The target is a class IV aminotransferase from Gammaproteobacteria.

Target sequence: MPNNNIIDERNSNIQIYINGSFYLRDDAKISVFDSGFLLGDGIWEGIRLVKNEWLFIDEHIDRLIEGCLAVDITLDLSRDEIKEAILETQKINNMTDSAHARVMITRGDKIKPFQQPSLSTSGINFIIIMEHSSESPNLNGIKLVTVPQVRGLPMSQDPKLNSHSKLNCIIACIQANKAGGDEALMLDHMDL

Starting nanobody, numbered sequentially along the chain: QVQLVESGGGLVQAGGSLRLSCAASRSIFRRQIMGWYRQAPGKQRELVADIDSDGSTNYADSVKGRFTIARDNAKNTAYLQMNSLKPEDTAVYYCNANGKERGSLALWGQGTQVTVSS

The predicted pose of the binder on its target:
Amino acid sequence: MPNNNIIDERNSNIQIYINGSFYLRDDAKISVFDSGFLLGDGIWEGIRLVKNEWLFIDEHIDRLIEGCLAVDITLDLSRDEIKEAILETQKINNMTDSAHARVMITRGDKIKPFQQPSLSTSGINFIIIMEHSSESPNLNGIKLVTVPQVRGLPMSQDPKLNSHSKLNCIIACIQANKAGGDEALMLDHMDL
Amino acid sequence: QVQLVESGGGLVQAGGSLRLSCAASRSIFRRQIMGWYRQAPGKQRELVADIDSDGSTNYADSVKGRFTIARDNAKNTAYLQMNSLKPEDTAVYYCNANGKERGSLALWGQGTQVTVSS
């Protein structure tokens, strides 16, 4: 049965939304000065399409906006405009069933490659990548492995922020894979 | 899939006027270069006018002084005011939206017929 690693051939020709324009998959690019690329300075959401319905789309958009507010990313977009962009991207890609949308907002391009938020002077980058999903979950189950990597403390970076700064989770995934598992089970500091 | 909706075409006598409208969603409209192109039977599609998000305009030589492009950002609509129409202005007029970045795909409307009778 297909799993998350299965390539769906329909995804080779998707059109990706960037800042109001659409790009073929191979032409969709951002500047290397984008703060999301430079520093993980952005917020994202994953939303599933099932039977022509975006599951919990309003809640996902609310969380995206709340995340941006929490890190002082100024939006020149309303929630209705974000939802409209998702629906337009669905329409141009002719997606009516199993699909996934990765909706991303970064602080935008910096004039210098440094951490100060004030160096982002060109407005946000707003990106939507939609892909056809593999239809079935892995029917053989998923092997979870408890790993040494620990969840970050809330006071250092609030784990409720769905930021682009995912290196902690990536290291956990690497540890799980090296232990012969499929996914990581991370403990927090209270479980140690 | 059609993301832009043109209206305002029709039949008009030479010397007359028409105003074309192109409505888009705000998520598409607000940062894009909006443009009007036309295609007469047997001819290639040609630029008529475009307008950037900052209001900067560009016109084909054949329509300068007669046509005016405008955008209404509150209504997410671009307009082409066509005055002093000539029979050679007869064509299907297409609205388009272009991104400013290289590689962006142009979005096109379905077109609206403009016919100028002599």

All structures and binding outcomes here are computed, and none has been tested by experiment.

## Design 1: R26K and S27L

Applied to the starting nanobody, the first baseline, R26K and S27L are predicted to disfavor binding. Both sit in CDR1. R26 originally forms a salt bridge with target E81 and a backbone hydrogen bond to E84, while S27 bonds to target Y17 and E84. The variant cannot be placed reliably. Leucine may crowd this polar patch, but the two effects cannot be separated, and neither mutation is kept.

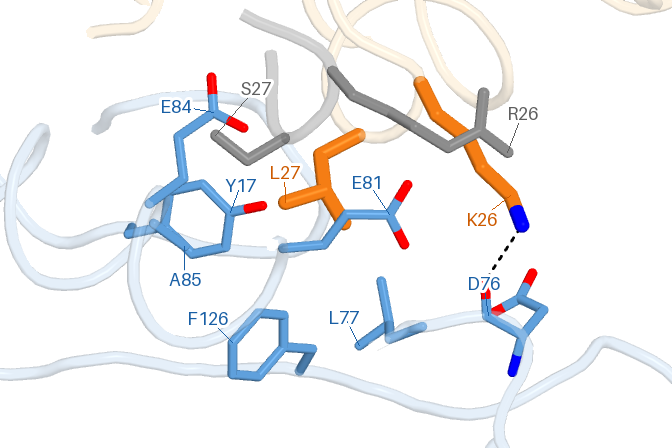
R26K and S27L near target Y17, E81 and E84, with old side chains gray, new ones orange and target residues blue. Each close-up shows one of several predicted models, with close polar atoms joined by dashes; the text counts only contacts that most of the models share.

## Design 2: I28G

Built from the baseline, the I28G variant is the stronger predicted binder. I28 in CDR1 rests against target F22 and E88, whereas glycine only grazes N19 and G20. Binder S25 loses contact with target E84 and R26 with E81, but G99 in CDR3 gains a backbone hydrogen bond to target S21. Removing the branched side chain seems to let the loops settle differently. This design becomes the baseline.

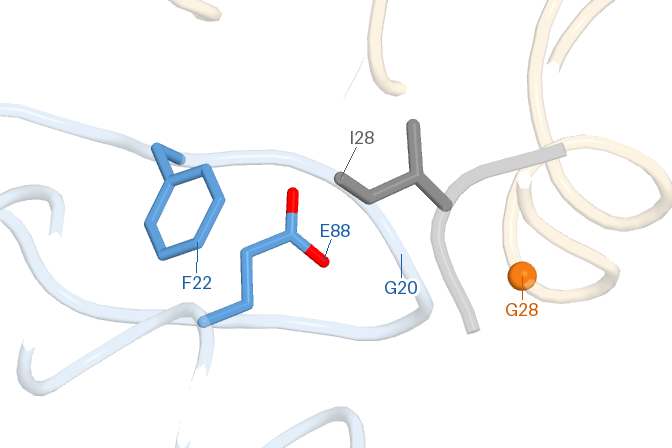
I28G with target G20, F22 and E88.

## Design 3: L105V

On this prediction, L105V would leave binding about the same. L105 in CDR3 pairs its backbone with target F22 and lies against Q15, F22, Y23 and L24 on the target's strands. Valine keeps the pairing and the aromatic contacts but no longer reaches Q15 or L24, suggesting that those outer contacts matter less. L105 stays.

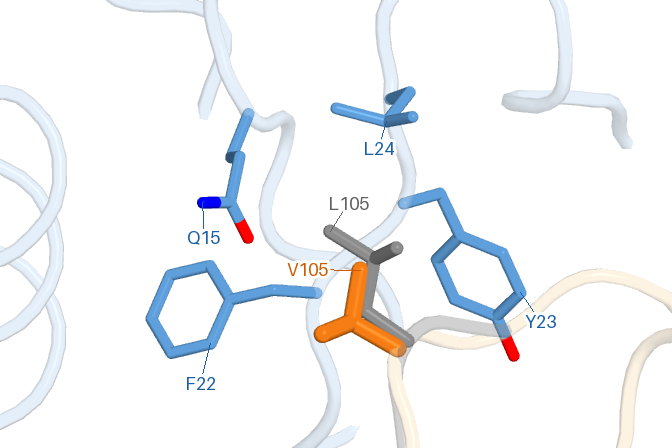
L105V with target Q15, F22, Y23 and L24.

## Design 4: G99R

As a result of G99R, much predicted affinity is lost. G99 in CDR3 makes a backbone hydrogen bond to target S21, and with arginine the model finds no dependable binding position. So close an approach of the main chain probably leaves little room for a long side chain. G99 is retained.

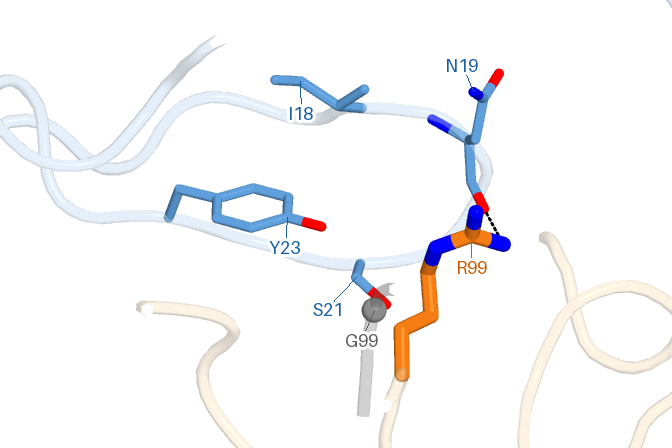
G99R with target I18, N19, S21 and Y23.

## Design 5: G103S

Versus the baseline, the G103S variant is predicted to be the weaker binder. G103 in CDR3 brushes target Y23 and D27, and serine makes firmer contact with D27. That added contact does not explain the decline, which may reflect a loop shape that suits glycine. The baseline is unchanged.

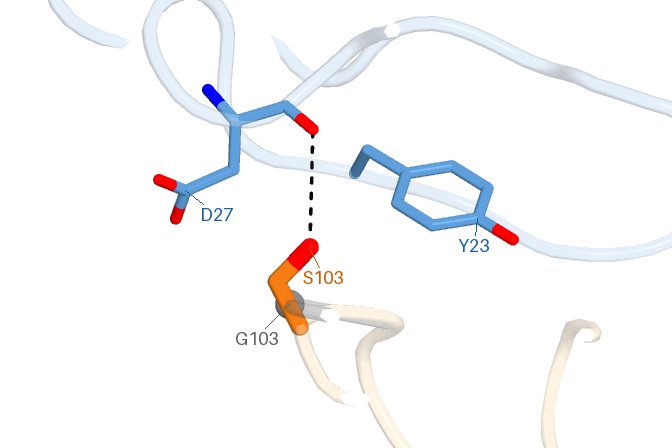
G103S with target Y23 and D27.

## Design 6: G28S, R30T, G103F and L105G

Should the binder carry G28S, R30T, G103F and L105G, its predicted affinity will fall sharply. No reliable complex emerges. In CDR1, threonine cannot reproduce the salt bridge from R30 to target E81, and in CDR3, glycine removes the leucine that covers target F22 and Y23. Two glycines at the edge of contact also acquire side chains. Any of these changes could contribute, and all are discarded.

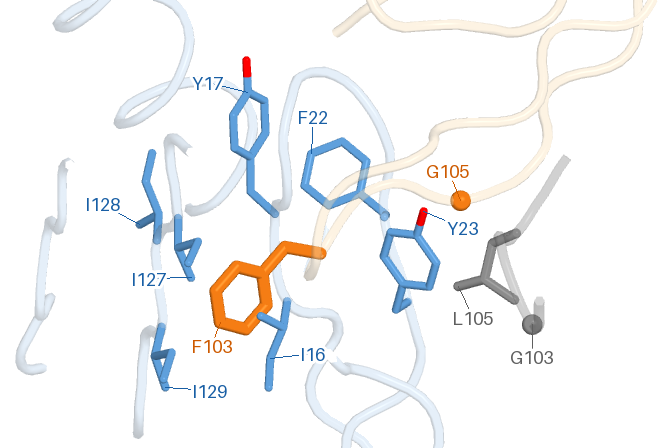
L105G and G103F, laid onto the earlier design's pose, with target Y17, F22 and Y23.

## Design 7: R31F

Applied to the baseline, R31F strongly disfavors binding in the model. R31 in CDR1 lies along target N19 and L77 and forms a salt bridge with D76, all in loops. Phenylalanine offers a nonpolar surface but no charge or side-chain hydrogen bonds, which may be why the variant's placement is uncertain. R31 stays.

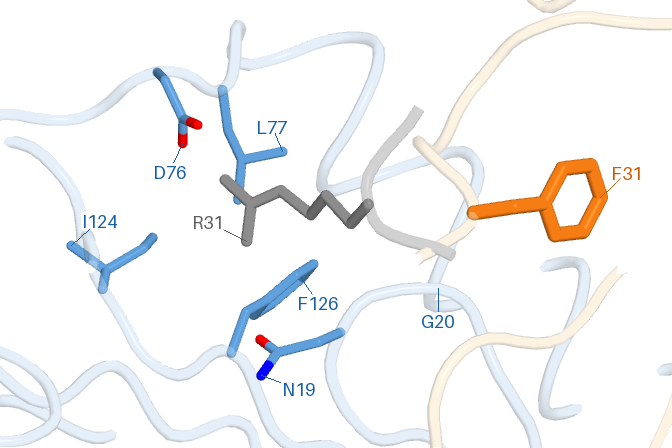
R31F, laid onto the earlier design's pose, with target N19, D76 and L77.

## Design 8: R30K and K100R

The variant combining R30K and K100R is a stronger predicted binder than the baseline. In CDR1, K30 preserves arginine's salt bridge with target E81 and its hydrogen bond to the backbone of D76. In CDR3, R100 only skims target Y23, as lysine does. The contacts do not account for the gain, and neither mutation can be credited alone. Both are carried forward.

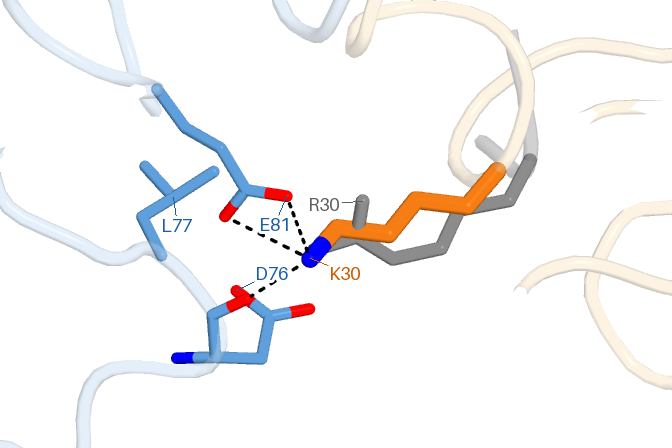
R30K with target D76, L77 and E81.

## Design 9: S104E

On this prediction, S104E would make binding much weaker. S104 in CDR3 sits against target Y23, and the glutamate variant has no well-defined place on the target. A longer, charged side chain may fit poorly beside the aromatic ring. The mutation is dropped.

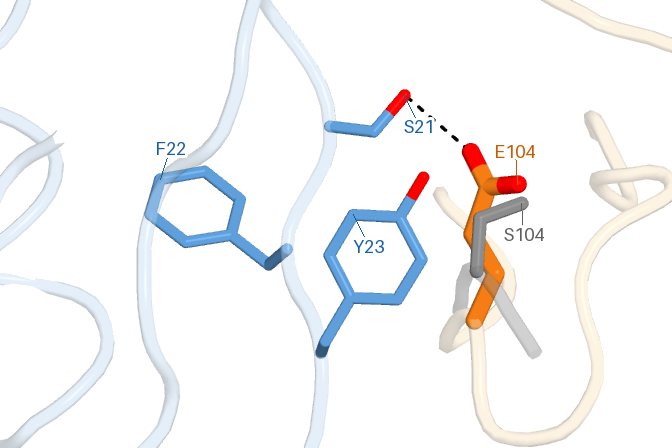
S104E with target S21, F22 and Y23.

## Design 10: K30R and R31F

With K30R and R31F, a large share of predicted affinity is lost. In the baseline, K30 pairs with target E81, while R31 pairs with D76, hydrogen-bonds to N19 and the backbone of I124, and touches L77. The variant cannot be positioned with confidence. R31F is the likelier cause, since it has this effect alone in design 7, while earlier baselines accommodate R30. Neither is kept.

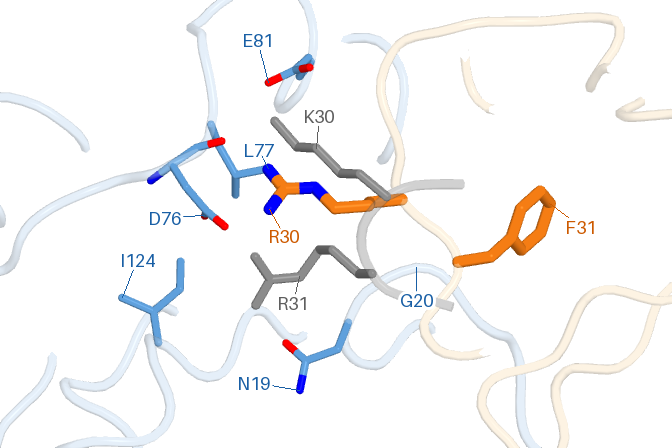
K30R and R31F, laid onto the earlier design's pose, with target N19, D76, E81 and I124.

## Design 11: M34L, S53F, N98A and E101F

Versus the baseline, the variant with M34L, S53F, N98A and E101F is expected to be the stronger binder. In CDR3, F101 keeps glutamate's backbone hydrogen bond and contact with target Y23 while removing a negative charge near target D109. Relief of that repulsion is a plausible reason, though no variant isolates it. F53 in CDR2 gains slight contact with target S122, position 98 in CDR3 still just grazes target S21, and position 34 in CDR1 makes no lasting contact. All four mutations enter the baseline.

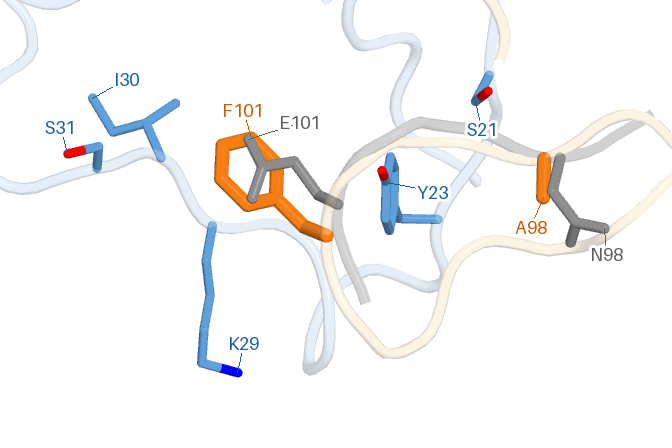
E101F and N98A with target S21, Y23, K29 and I30.

## Design 12: R31K

Should the binder carry R31K, its predicted affinity will fall steeply. Lysine still touches target N19 but gives up arginine's salt bridge with D76 and its contact with L77. It instead hydrogen-bonds to N125 and the backbones of S122, G123 and I124. Binder R100 and F101 gain contacts, but R26 loses its bond to target G20, and S27 its contact with E81 and backbone bond to E84. Positive charge alone appears insufficient here, so R31 is retained.

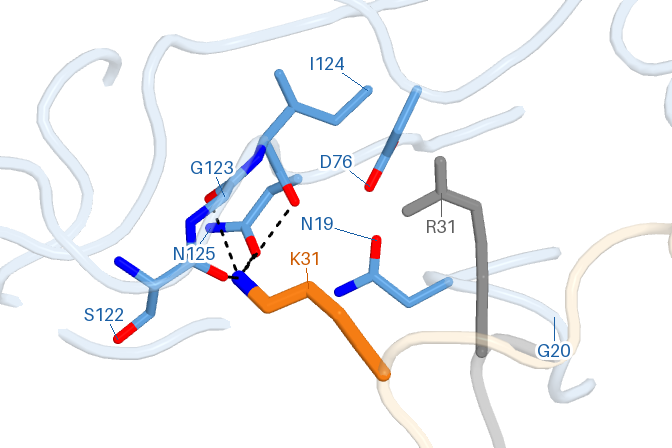
R31K with target N19, D76, S122, G123, I124 and N125.

## Design 13: R31N and S104Y

Applied to the baseline, R31N and S104Y are predicted to strongly disfavor binding. Asparagine is too short and uncharged to reproduce arginine's pairing with target D76, and tyrosine puts a large ring where serine meets target Y23. Either could explain why no dependable complex forms in the model. The baseline stands.

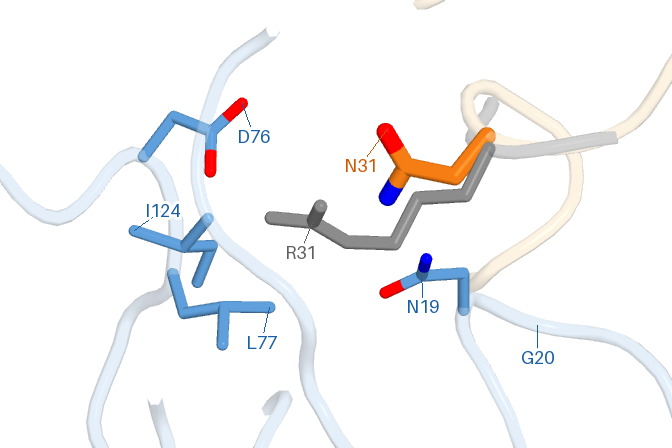
R31N, laid onto the earlier design's pose, with target N19, D76, L77 and I124.

## Design 14: R31L, G103R, S104I and L105Y

Built from the baseline, the variant with R31L, G103R, S104I and L105Y is by far the weaker predicted binder. Leucine removes the charge facing target D76, and the three CDR3 mutations enlarge the segment that runs along target F22 and Y23. Its position on the target is unresolved, so the individual effects remain unknown. None is carried forward.

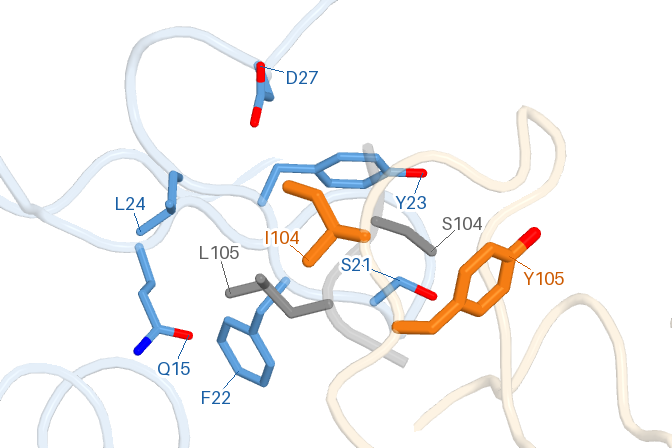
S104I and L105Y, laid onto the earlier design's pose, with target F22, Y23 and L24.

## Design 15: G28I

On this prediction, G28I would make binding much weaker. Glycine lightly touches target Y17, N19, G20 and E84, while the restored isoleucine presses against N19. Binder R26 loses its hydrogen bond to the backbone of target G20, and S27 loses its contact with E81 and backbone bond to E84. The added bulk appears to displace its CDR1 neighbors. G28 stays.

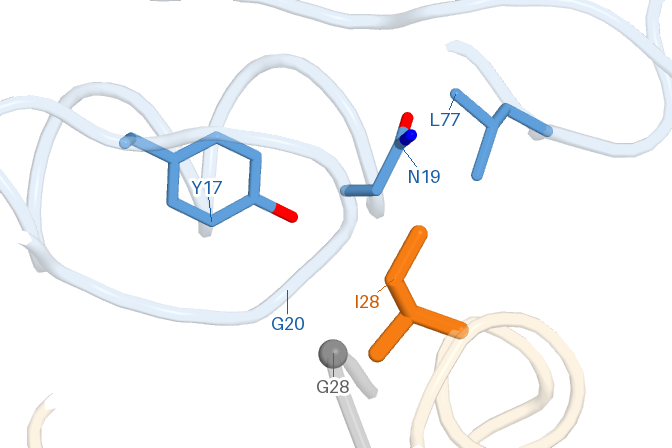
G28I with target Y17, N19, G20 and L77.

## Design 16: A106D

As a result of A106D, predicted affinity is gained. Neither alanine nor aspartate at this CDR3 position holds a steady contact with the target, but binder F101 newly rests against target I18. The effect is probably indirect, perhaps through loop shape, and the contacts do not establish a mechanism. This design becomes the baseline.

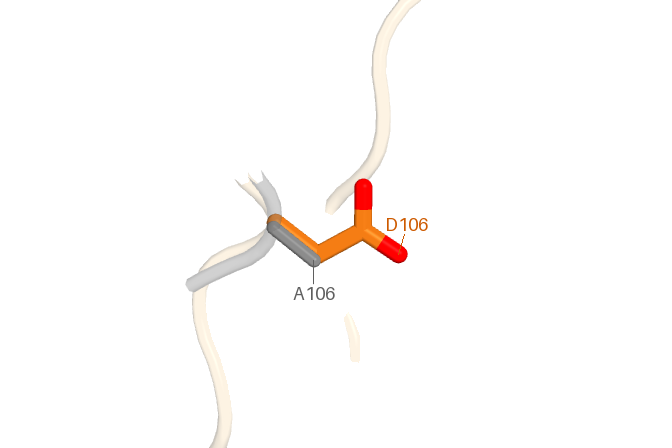
A106D, with no target residue close enough to be drawn.

## Design 17: G28I

Versus the baseline that now carries D106, the G28I variant is predicted to be a much weaker binder. Like glycine, isoleucine skims target Y17, G20 and E84, and it adds only faint contact with E81 and E88. Binder S27 and R31 gain hydrogen bonds to target E81 and I124, respectively. However, the R26 bond to target G20, the S27 backbone bond to E84 and the R31 contact with L77 disappear. As in design 15, bulk here seems to disturb CDR1, and G28 is kept.

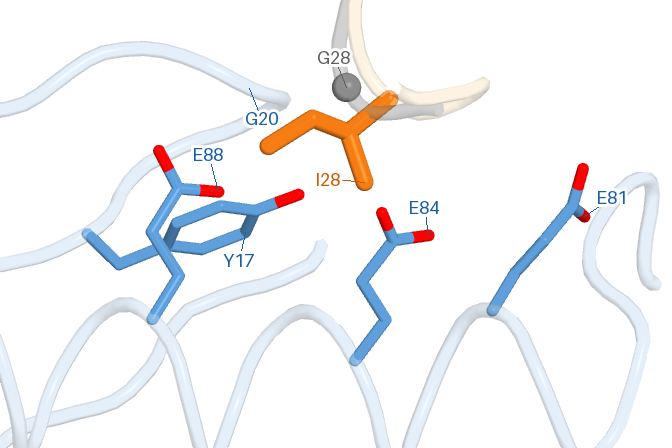
G28I with target Y17, G20, E81, E84 and E88.

## The best design

Design 16 is the best overall, with a confidently modelled interface and far stronger predicted binding than the start. It carries I28G, R30K, M34L, S53F, N98A, K100R, E101F and A106D.

Final sequence: QVQLVESGGGLVQAGGSLRLSCAASRSGFKRQILGWYRQAPGKQRELVADIDFDGSTNYADSVKGRFTIARDNAKNTAYLQMNSLKPEDTAVYYCNAAGRFRGSLDLWGQGTQVTVSS

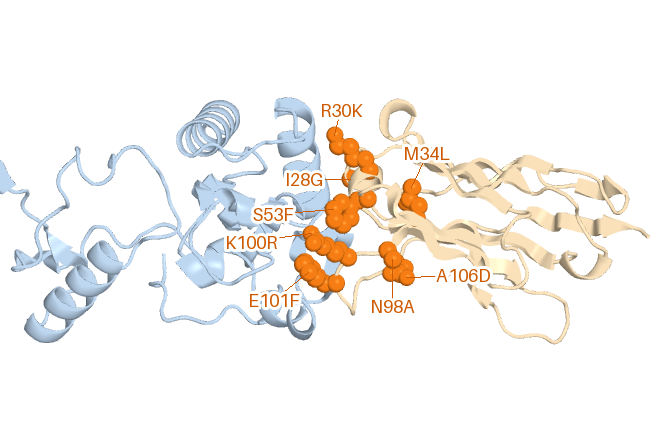
The final complex, with the target pale blue, the binder pale orange and side chains that differ from the start as orange spheres.

## What the target wants

The predictions favor a basic, polar CDR1 facing the target's acidic helix and nearby loops. In the final model, binder R26 pairs with target E88 and bonds to G20, S27 bonds to E84, K30 pairs with E81, and Q32 bonds to G20 and S21. Position 30 accommodates lysine or arginine. Position 31 favors arginine, which lies along target N19 and L77 and, in this model, bonds to the backbone of D76. Glycine at 28 seems to give these neighbors room.

In CDR3, the predictions favor close backbone contact with the target strand, from binder G99 to S21, F101 to Y23 and L105 to F22. F101 adds nonpolar contact with target I18, Y23 and I30, and R100 pairs with target D109, although neither mutation is tested alone. Position 105 accepts leucine or valine, positions 103 and 104 do best with their small glycine and serine, and aspartate at 106 appears to help indirectly.

The models argue against replacing binder R31, even with lysine, restoring isoleucine at 28, or enlarging G99, G103 or S104. More tentatively, they disfavor a negative charge at 101, close to target D109.